# A nanobody against the loops of serine acetyltransferase

The site on this Bacteroidales serine acetyltransferase posed a problem of mixed chemistry. It was made of loops in which nonpolar side chains, exposed backbone and charged groups lay close together. A binder had to cover the greasy parts without stripping water from polar groups for which it offered no partner. The binder here was a nanobody (VHH). All structures and binding outcomes below came from computation, and none was measured.

Target sequence: MRYLGKKRTVLPHPVGIVIGEGVSLGYDCRIFQNVTIGVKSTKENIYPTIGDNVIISANAVIIGNIHIGNNVTIGAGSIVLSDVPNNAVVAGNPARIISYKK

Starting nanobody: QVQLVESGGGSVQAGGSLRLSCVASGDTSSIFLMGWFRQAPGKEREGVAALLISDGGAYYADSVKGRFTVSLDNAKNTVYLQMNSLKPEDTALYYCAAYLRRGDDESGFNVETYWGQGTQVTVSA

The predicted pose of the binder on its target:
């Protein structure tokens, strides 16, 4: 058991954050204001899974039965509707990979 | 399970004050964040304020900063929203939300979110 949640995930400005029931979060994430993490469909109650060291910038929306990999950065205002591979930087509506971290 | 009940809403004239309460009951020990939201008719729900339980940090939307104050009474499991210098544009249904941590393992944790039914605030010119 390596995760101790209260010291790992940082909420720099946690106003307006909406997280669907059952959303999975990894370690060392940073989640900014007005971020929405939810589901695309209510039929199956399957929620996004978020890996470790993910930065979710202000006003981003993550919806669907999708997986966000480790060390991902999601740019401000991005609408994420598809899986994001490890180390990717994504932005836009719909979000697209714009670079990879080294 | 957690249940949230808001109260303290009502009608006031512009410039007035109201204090909203959000009482949490049930398995409250896993709550790590409490939030206040509002929704006016025909508008999207917006975040108003939040309280991070671990350090008591309070955070506000720009539109209410300096006018609203969020606080916690641990003994009563109650979060308050003191609303001063109210404006007609503050008219909305106000909700509280509680965010619970579940499952603390190698993969991280799951989040459970609970919402109250809301309490109406009406500010007349």
């Amino acid at each position: 058991m390596r995760y101790l949640g209260k010291k790992r995930t940082v909420l720099p400005h946690p106003v307006g954050i909406v997280i669907g029931e059952g959303v999975s979060l990894g370690y060392d994430c940073r989640i900014f204001q007005n971020v929405t993490i939810g589901v695309k469909s209510t039929k199956e109650n399957i929620y996004p899974t978020i890996g470790d060291n993910v930065i979710i910038s202000a006003n981003a929306v993550i919806i669907g039965n999708i997986h966000i990999g480790n060390n991902v950065t999601i740019g401000a205002g991005s609408i994420v509707l598809s899986d994001v591979p490890n180390n990717a930087v994504v932005a836009g509506n719909p979000a697209r990979i714009i670079s990879y971290k080294k | 399970q957690v249940q949230l009940v808001e109260s303290g809403g009502g009608s006031v004239q512009a410039g007035g004050s109201l204090r909203l309460s959000c009482v949490a009951s049930g398995d409250t020990s896993s709550i790590f964040l409490m939030g206040w939201f509002r929704q006016a008719p025909g508008k999207e729900r917006e975040g108003v304020a939040a309280l991070l339980i671990s350090d008591g940090g309070a955070y506000y939307a720009d539109s209410v900063k300096g006018r609203f104050t969020v606080s916690l009474d641990n003994a009563k499991n109650t979060v308050y929203l003191q609303m001063n210098s109210l404006k007609p544009e503050d008219t909305a249904l106000y909700y509280c939300a509680a965010y619970l941590r579940r499952g603390d393992d190698e993969s991280g944790f799951n989040v459970e979110t609970y919402w109250g039914q809301g309490t109406q605030v009406t500010v007349s010119a």

Numbering is sequential along each chain and follows no antibody scheme. Target residues are identified as such, and all others belong to the nanobody.

In the starting model, Leu33, Ala50 and Tyr59 gathered around target Pro14, Phe32 lay against target Leu11, and framework Phe37 covered target Gly16 and Val18. From CDR3, Tyr99, Phe109, Asn110 and Thr113 hydrogen-bonded to the target backbone at Ile17, Leu25, Gly22 and Ile19, respectively. A script made each candidate from the working design, meaning the best design so far, and the two were then compared.

## Tyr59 and the CDR3 loop

The first candidate, Y59W/G108S, was strongly disfavored by the calculation. Tyr59 in CDR2 had rested against target His13 and Pro14, while Gly108 in CDR3 had only grazed target Leu25 and Gly26. The changed nanobody could not be placed reliably, so there were no new contacts to interpret. The indole may have been too large, or the loop may have needed glycine's flexibility.

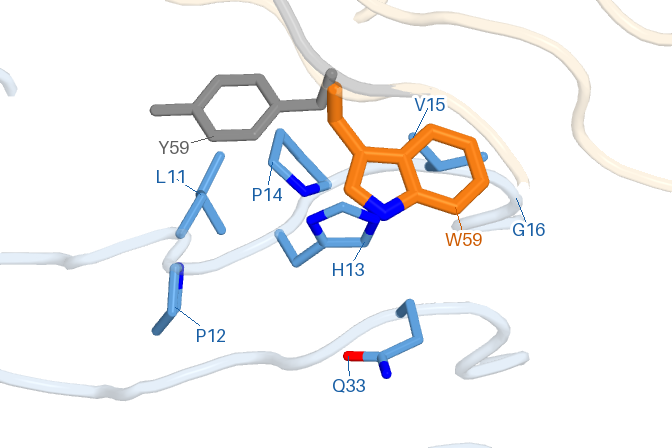
Y59W is overlaid on the earlier pose near target His13 and Pro14, with the old side chain gray, the new one orange and target residues blue. In every panel, a dashed line is a polar contact in that particular model; the description keeps to bonds found in a majority of the models.

Y59I/G108F was a much poorer predicted binder than the starting design. It exchanged the flat ring beside target His13 and Pro14 for a branched aliphatic group and put a bulky side chain where glycine had none. Again the model settled on no dependable arrangement, and either change could have been responsible.

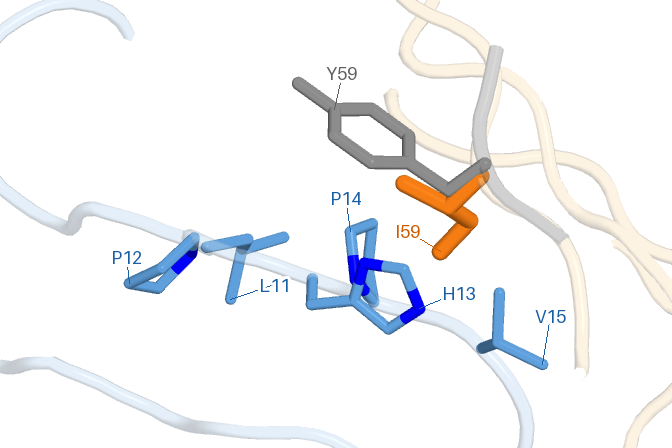
Y59I is superimposed on the earlier pose beside target His13, Pro14 and Val15.

D104Y/T113I, both in CDR3, was predicted to bind far more weakly. Asp104 had made no lasting contact, but Thr113 had hydrogen-bonded to the backbone of target Ile19. Isoleucine keeps threonine's branching and lacks its hydroxyl, so loss of that bond was a plausible cause, though no trustworthy structure emerged to support it.

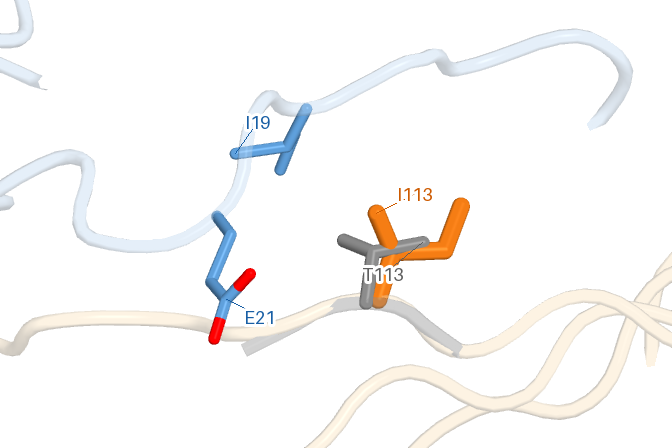
T113I is shown on the earlier pose with target Ile19 and Glu21.

## CDR2 and the flanking loops

The calculation favored G57S/S107D, which became the working design. Gly57 had lacked a consistent partner, whereas Ser57 hydrogen-bonded to target Arg2. Other CDR2 residues engaged the same arginine: Leu52 lay against it, Asp55 formed a salt bridge and Tyr59 added a hydrogen bond. Position 107 traded a faint contact with target Leu25 and Gly26 for an equally faint one with target Lys7.

Arginine offers several hydrogen-bond donors at the end of a partly nonpolar chain, so oxygen atoms backed by a hydrophobic neighbor suit it well. That cluster was a likely source of the gain, but Asp107 also brought negative charge toward a lysine, and the two changes were never separated.

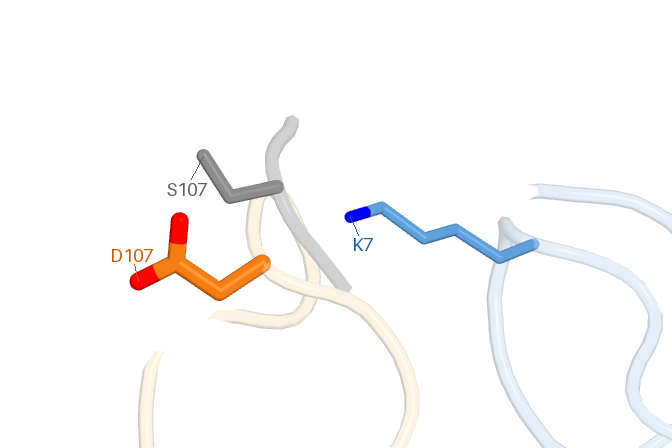
S107D appears near target Lys7, with the old binder laid onto the new pose.

Y59N/R101Q was predicted to destabilize the complex greatly. Asn59 stayed against target His13 and Pro14 and even hydrogen-bonded to the histidine. However, target Arg2 lost its bonds to positions 57 and 59, and Tyr60 lost its backbone hydrogen bond to target His13. In CDR3, Gln101 only skimmed target Leu4 and Gly5, where Arg101 had lain closely. The new bond apparently could not repay what the shorter side chains gave up.

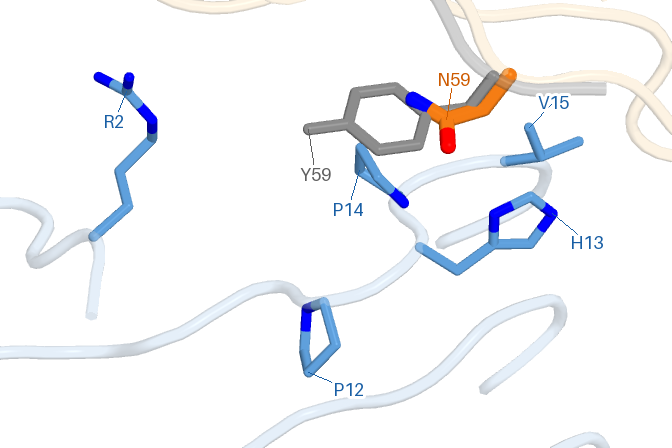
Y59N is shown with target Arg2, His13 and Pro14.

With L33A/S57T, predicted binding was far weaker, and the nanobody's position became uncertain. Alanine removed most of the CDR1 side chain that had met target Pro14. Threonine retained a hydroxyl for target Arg2 but added a methyl group that might have crowded it. The pair alone could not show which mattered more.

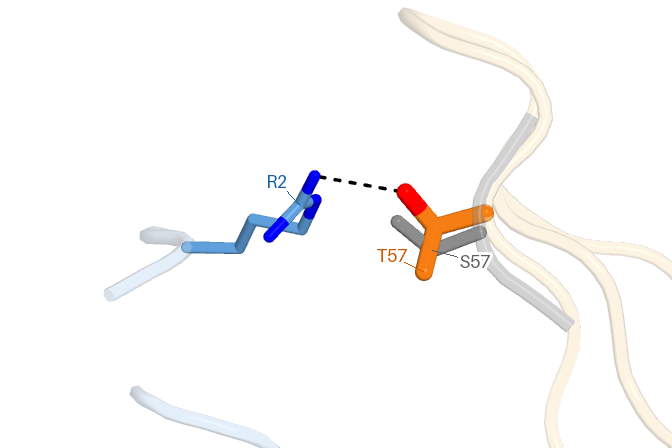
S57T is shown beside target Arg2.

The candidate Y59W/R101Y was heavily disfavored by the calculation. It altered both the ring beside target Arg2, His13 and Pro14 and the side chain over target Leu4 and Gly5, and it yielded no reliable complex. Tryptophan at 59 had now fared badly with two different partners, which cast suspicion on it and said little about Tyr101.

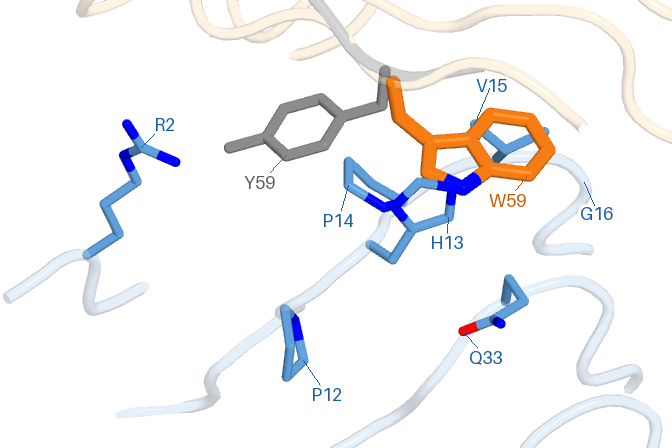
Y59W is overlaid on the earlier pose among target Arg2, His13, Pro14 and Gln33.

L52I/D55N was a poorer predicted binder. Ile52 did not hold leucine's contact with target Arg2, and neutral Asn55 merely brushed the arginine with which aspartate had formed a salt bridge. The hydrogen bonds from Ser57 and Tyr59 to that residue went too. Two conservative changes had undone the whole cluster, suggesting that its members depended on one another to position the flexible arginine.

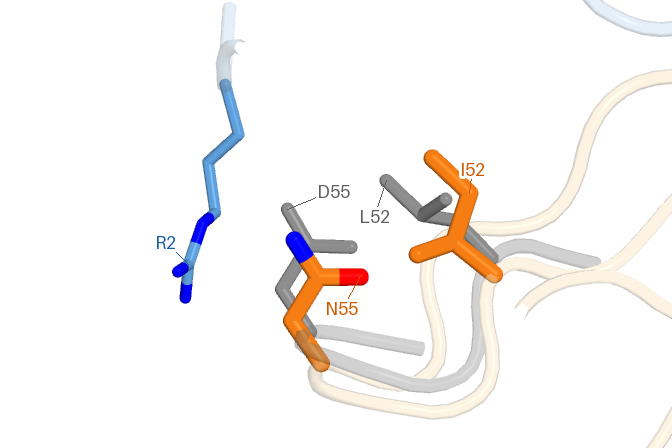
L52I and D55N are drawn with target Arg2.

## The nonpolar side chains of the three CDRs

The calculation strongly disfavored L33I/Y99H. Ile33 still met target Pro14, but His99 kept only marginal contact with target Ile17, which Tyr99 had both leaned against and hydrogen-bonded through the backbone. Arg101 also slipped off target Gly5. Histidine was probably too short to put a polar atom where the tyrosine hydroxyl had been, although its effect was not isolated.

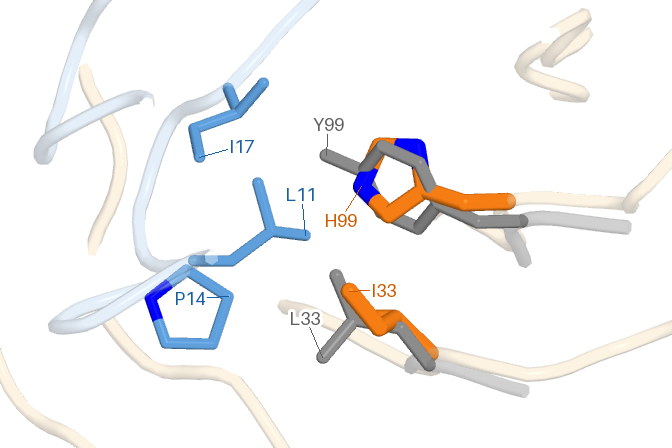
L33I and Y99H appear with target Leu11, Pro14 and Ile17.

On its own, F109K was predicted to bind much more weakly. In this working design, Phe109 lay against target Leu4 and Leu25, whereas the lysine made only glancing contact with target Val23 and Ser24. Asp55 and Ser57 lost their hold on target Arg2, as did Arg101 on target Gly5. Removing a hydrophobic contact may have loosened this whole end of the site.

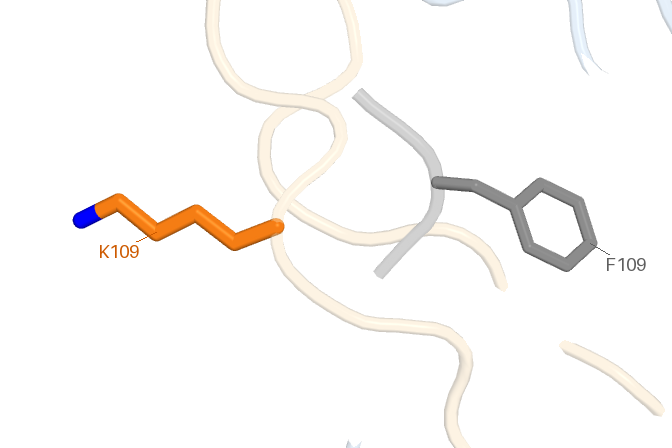
F109K is shown with the old binder laid onto the new pose and no target residue near enough to draw.

The single change L33I gave a far poorer predicted binder. Leucine had sat snugly against target Pro14, but its isomer only grazed target Leu11 and Pro14. The Tyr59 bond to target Arg2 and the Arg101 contact with target Gly5 also disappeared. Since size and hydrophobicity were nearly unchanged, the position of the branch seemed to matter. This change could also have accounted for much of the L33I/Y99H result.

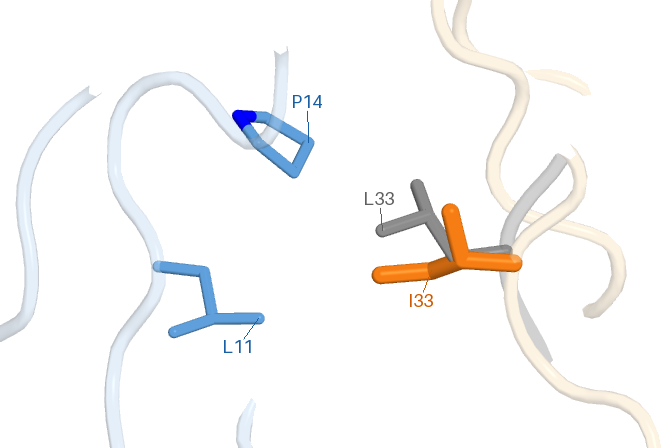
L33I is shown next to target Leu11 and Pro14.

F32L in CDR1 was predicted to destabilize the complex. Phe32 by now rested on target Leu4, while the smaller leucine found no persistent partner, and Arg101 again left target Gly5. Being nonpolar was apparently insufficient without the reach of the ring.

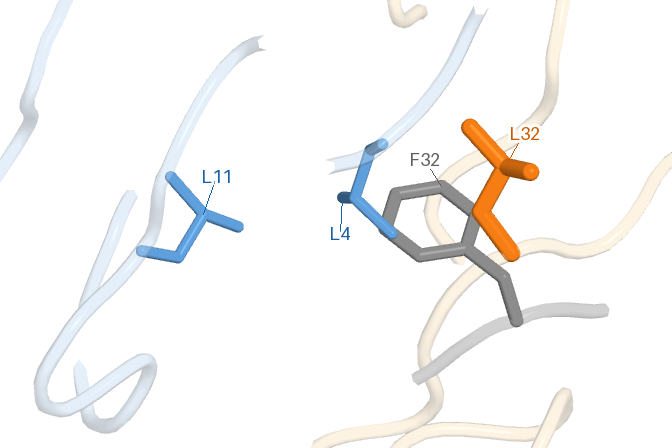
F32L is drawn with target Leu4 and Leu11.

Y59F/F109P was disfavored by the calculation. Phe59 preserved the contacts with target His13 and Pro14 but had no hydroxyl for target Arg2. Pro109 replaced close packing with light touches on target Leu4, Lys7, Thr9 and Leu25, and Arg101 lost target Gly5. The setback was smaller than with the earlier replacements of Tyr59, consistent with a six-membered ring doing much of that residue's work.

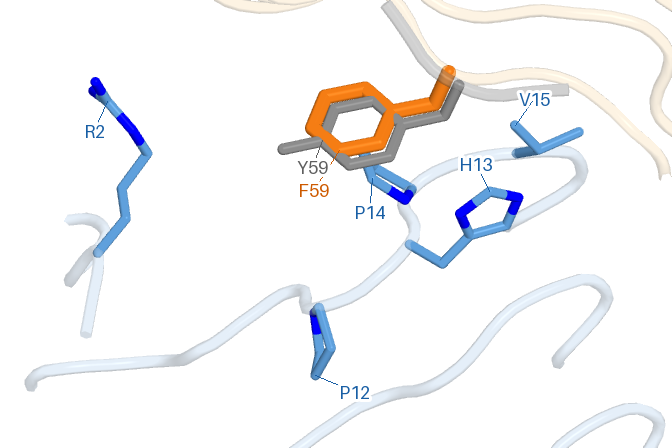
Y59F appears beside target Arg2, His13 and Pro14.

For Y59L alone, the model predicted much weaker binding. No credible placement remained once the ring against target His13 and Pro14 and its hydroxyl were gone. With no second change to blame, this was the clearest sign that the position called for more than hydrophobicity, probably a flat aromatic face against the target's two rings.

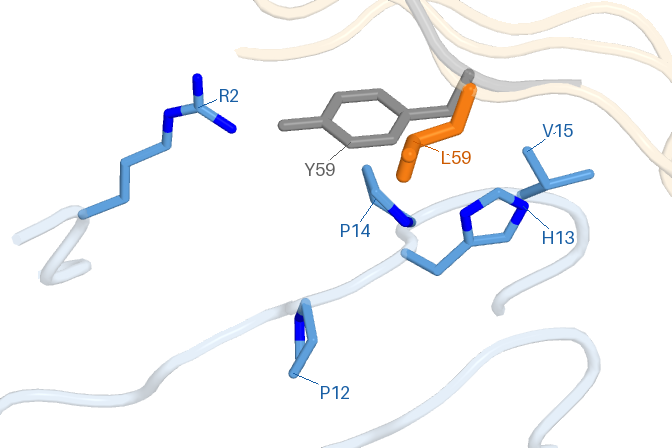
Y59L is superimposed on the earlier pose near target Arg2, His13 and Pro14.

## The target surface from Arg2 to Pro14

R101F was predicted to bind more tightly and was carried into the working design. Phe101 covered target Leu4 and Gly5, as arginine had, and Leu52 gained a contact with the same leucine. A phenyl ring can bury a leucine and lie close over a glycine. The change also removed a positive charge near a basic stretch of the target, and either effect could have helped. The earlier glutamine and tyrosine at 101 had both come with a replacement of Tyr59, so they offered no clean comparison.

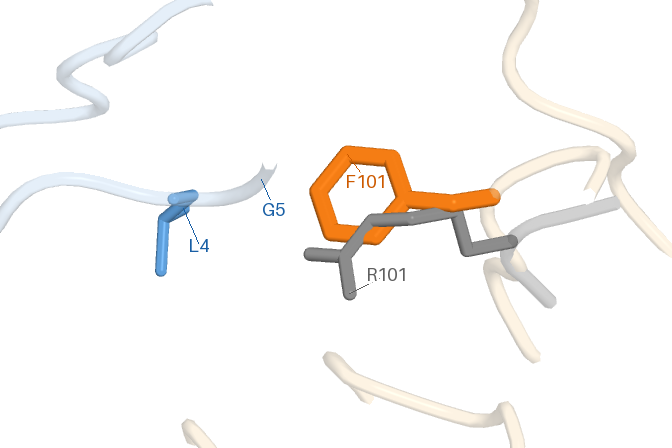
R101F is shown with target Leu4 and Gly5.

Against this new working design, L33H/Y59L was a much poorer predicted binder, and its complex could not be modelled with confidence. Both original side chains had contacted target Pro14. Because Y59L had already been damaging alone, the result revealed little about the more polar histidine at 33.

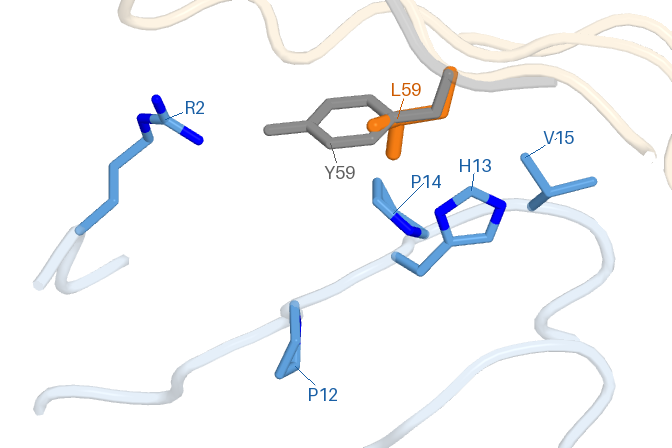
Y59L is laid onto the earlier pose alongside target Arg2, His13 and Pro14.

F109K, now in the presence of Phe101, was predicted to bind more weakly. Phe109 had shifted to lie against target Lys7, and Lys109 exchanged that contact for a hydrogen bond between its backbone and that of target Leu25. The penalty was milder than before, perhaps because the ring at 109 was no longer responsible for covering target Leu4.

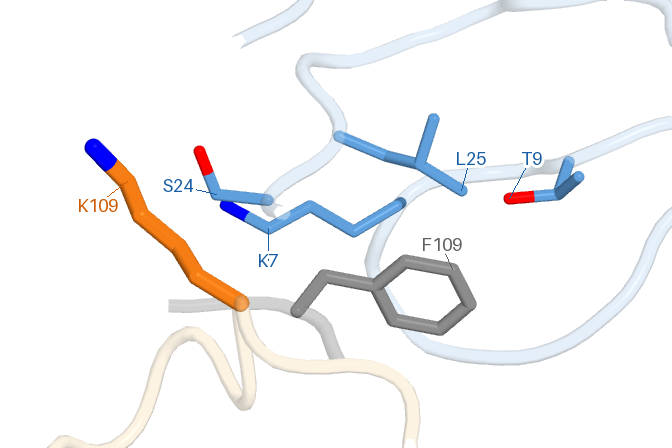
F109K is drawn among target Lys7, Thr9, Ser24 and Leu25.

L33N/D107W was predicted to destabilize the complex severely, leaving no well-defined binding mode. It put a polar amide where leucine had met target Pro14. It also replaced Asp107, by then linked to target Lys7 through a backbone hydrogen bond, with a large neutral ring. The sensitivity of position 33 made it a suspect, without clearing the tryptophan.

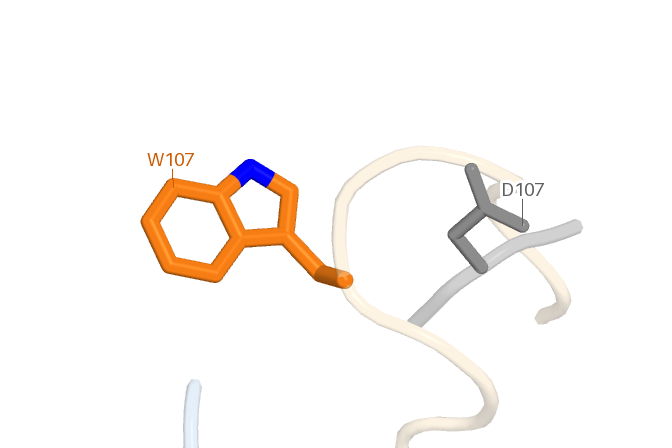
D107W is overlaid on the earlier pose, with no target residue close enough to show.

L52F/F109K was a better predicted binder and became the working design. Phe52 kept leucine's contacts with target Arg2 and Leu4 and also reached target Pro14. Lys109 only brushed target Gly22, Val23 and Ser24, and Tyr59 gave up its hydrogen bond to target Arg2. Since F109K alone had been disfavored in the same background, the gain pointed to Phe52, whose broader ring plausibly joined two contact patches.

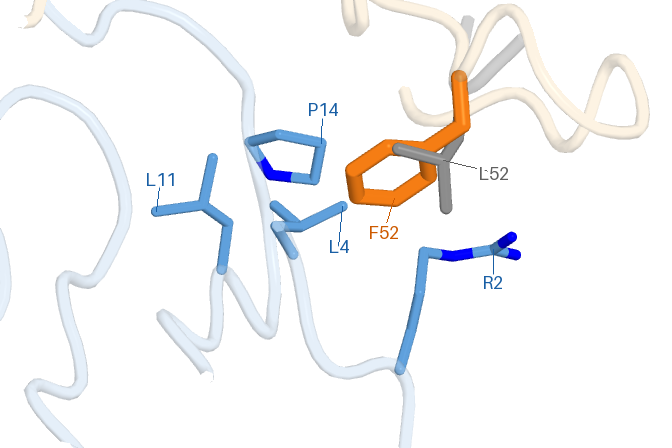
L52F is shown with target Arg2, Leu4, Leu11 and Pro14.

## The whole interface

The best design overall carried L52F/G57S/R101F/S107D/F109K. It was a far better predicted binder than the starting nanobody, and its interface was modelled with confidence.

Final sequence: QVQLVESGGGSVQAGGSLRLSCVASGDTSSIFLMGWFRQAPGKEREGVAALFISDGSAYYADSVKGRFTVSLDNAKNTVYLQMNSLKPEDTALYYCAAYLFRGDDEDGKNVETYWGQGTQVTVSA

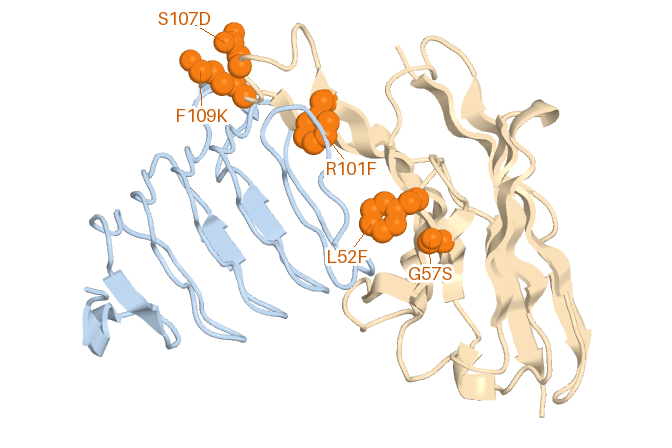
The whole final complex is shown with the target pale blue, the binder pale orange and the side chains that differ from the start as orange spheres.

The predictions favored a closely fitted nonpolar center, with leucine at 33 and tyrosine at 59 against target Pro14, and phenylalanines at 32, 52 and 101 around target Leu4. Beside it, they favored an acid at 55 and a small hydroxyl side chain at 57 for target Arg2. Tyr99 and Thr113 supplied hydrogen bonds to the target backbone, though neither was changed alone.

Other contacts went untested, including those of Phe37, Ala50, Tyr60 and Trp115, a salt bridge from Asp105 to target Lys6, and the like charges of Glu112 and target Glu21. Lys109 was carried along without evidence that it helped.

The calculations argued against altering the shape of Leu33, replacing Tyr59 with an aliphatic, small polar or larger residue, shrinking Phe32, or dismantling the cluster around target Arg2. What they favored was keeping that center intact, extending aromatic cover over target Leu4 and Pro14, and offering oxygen partners to the neighboring arginine.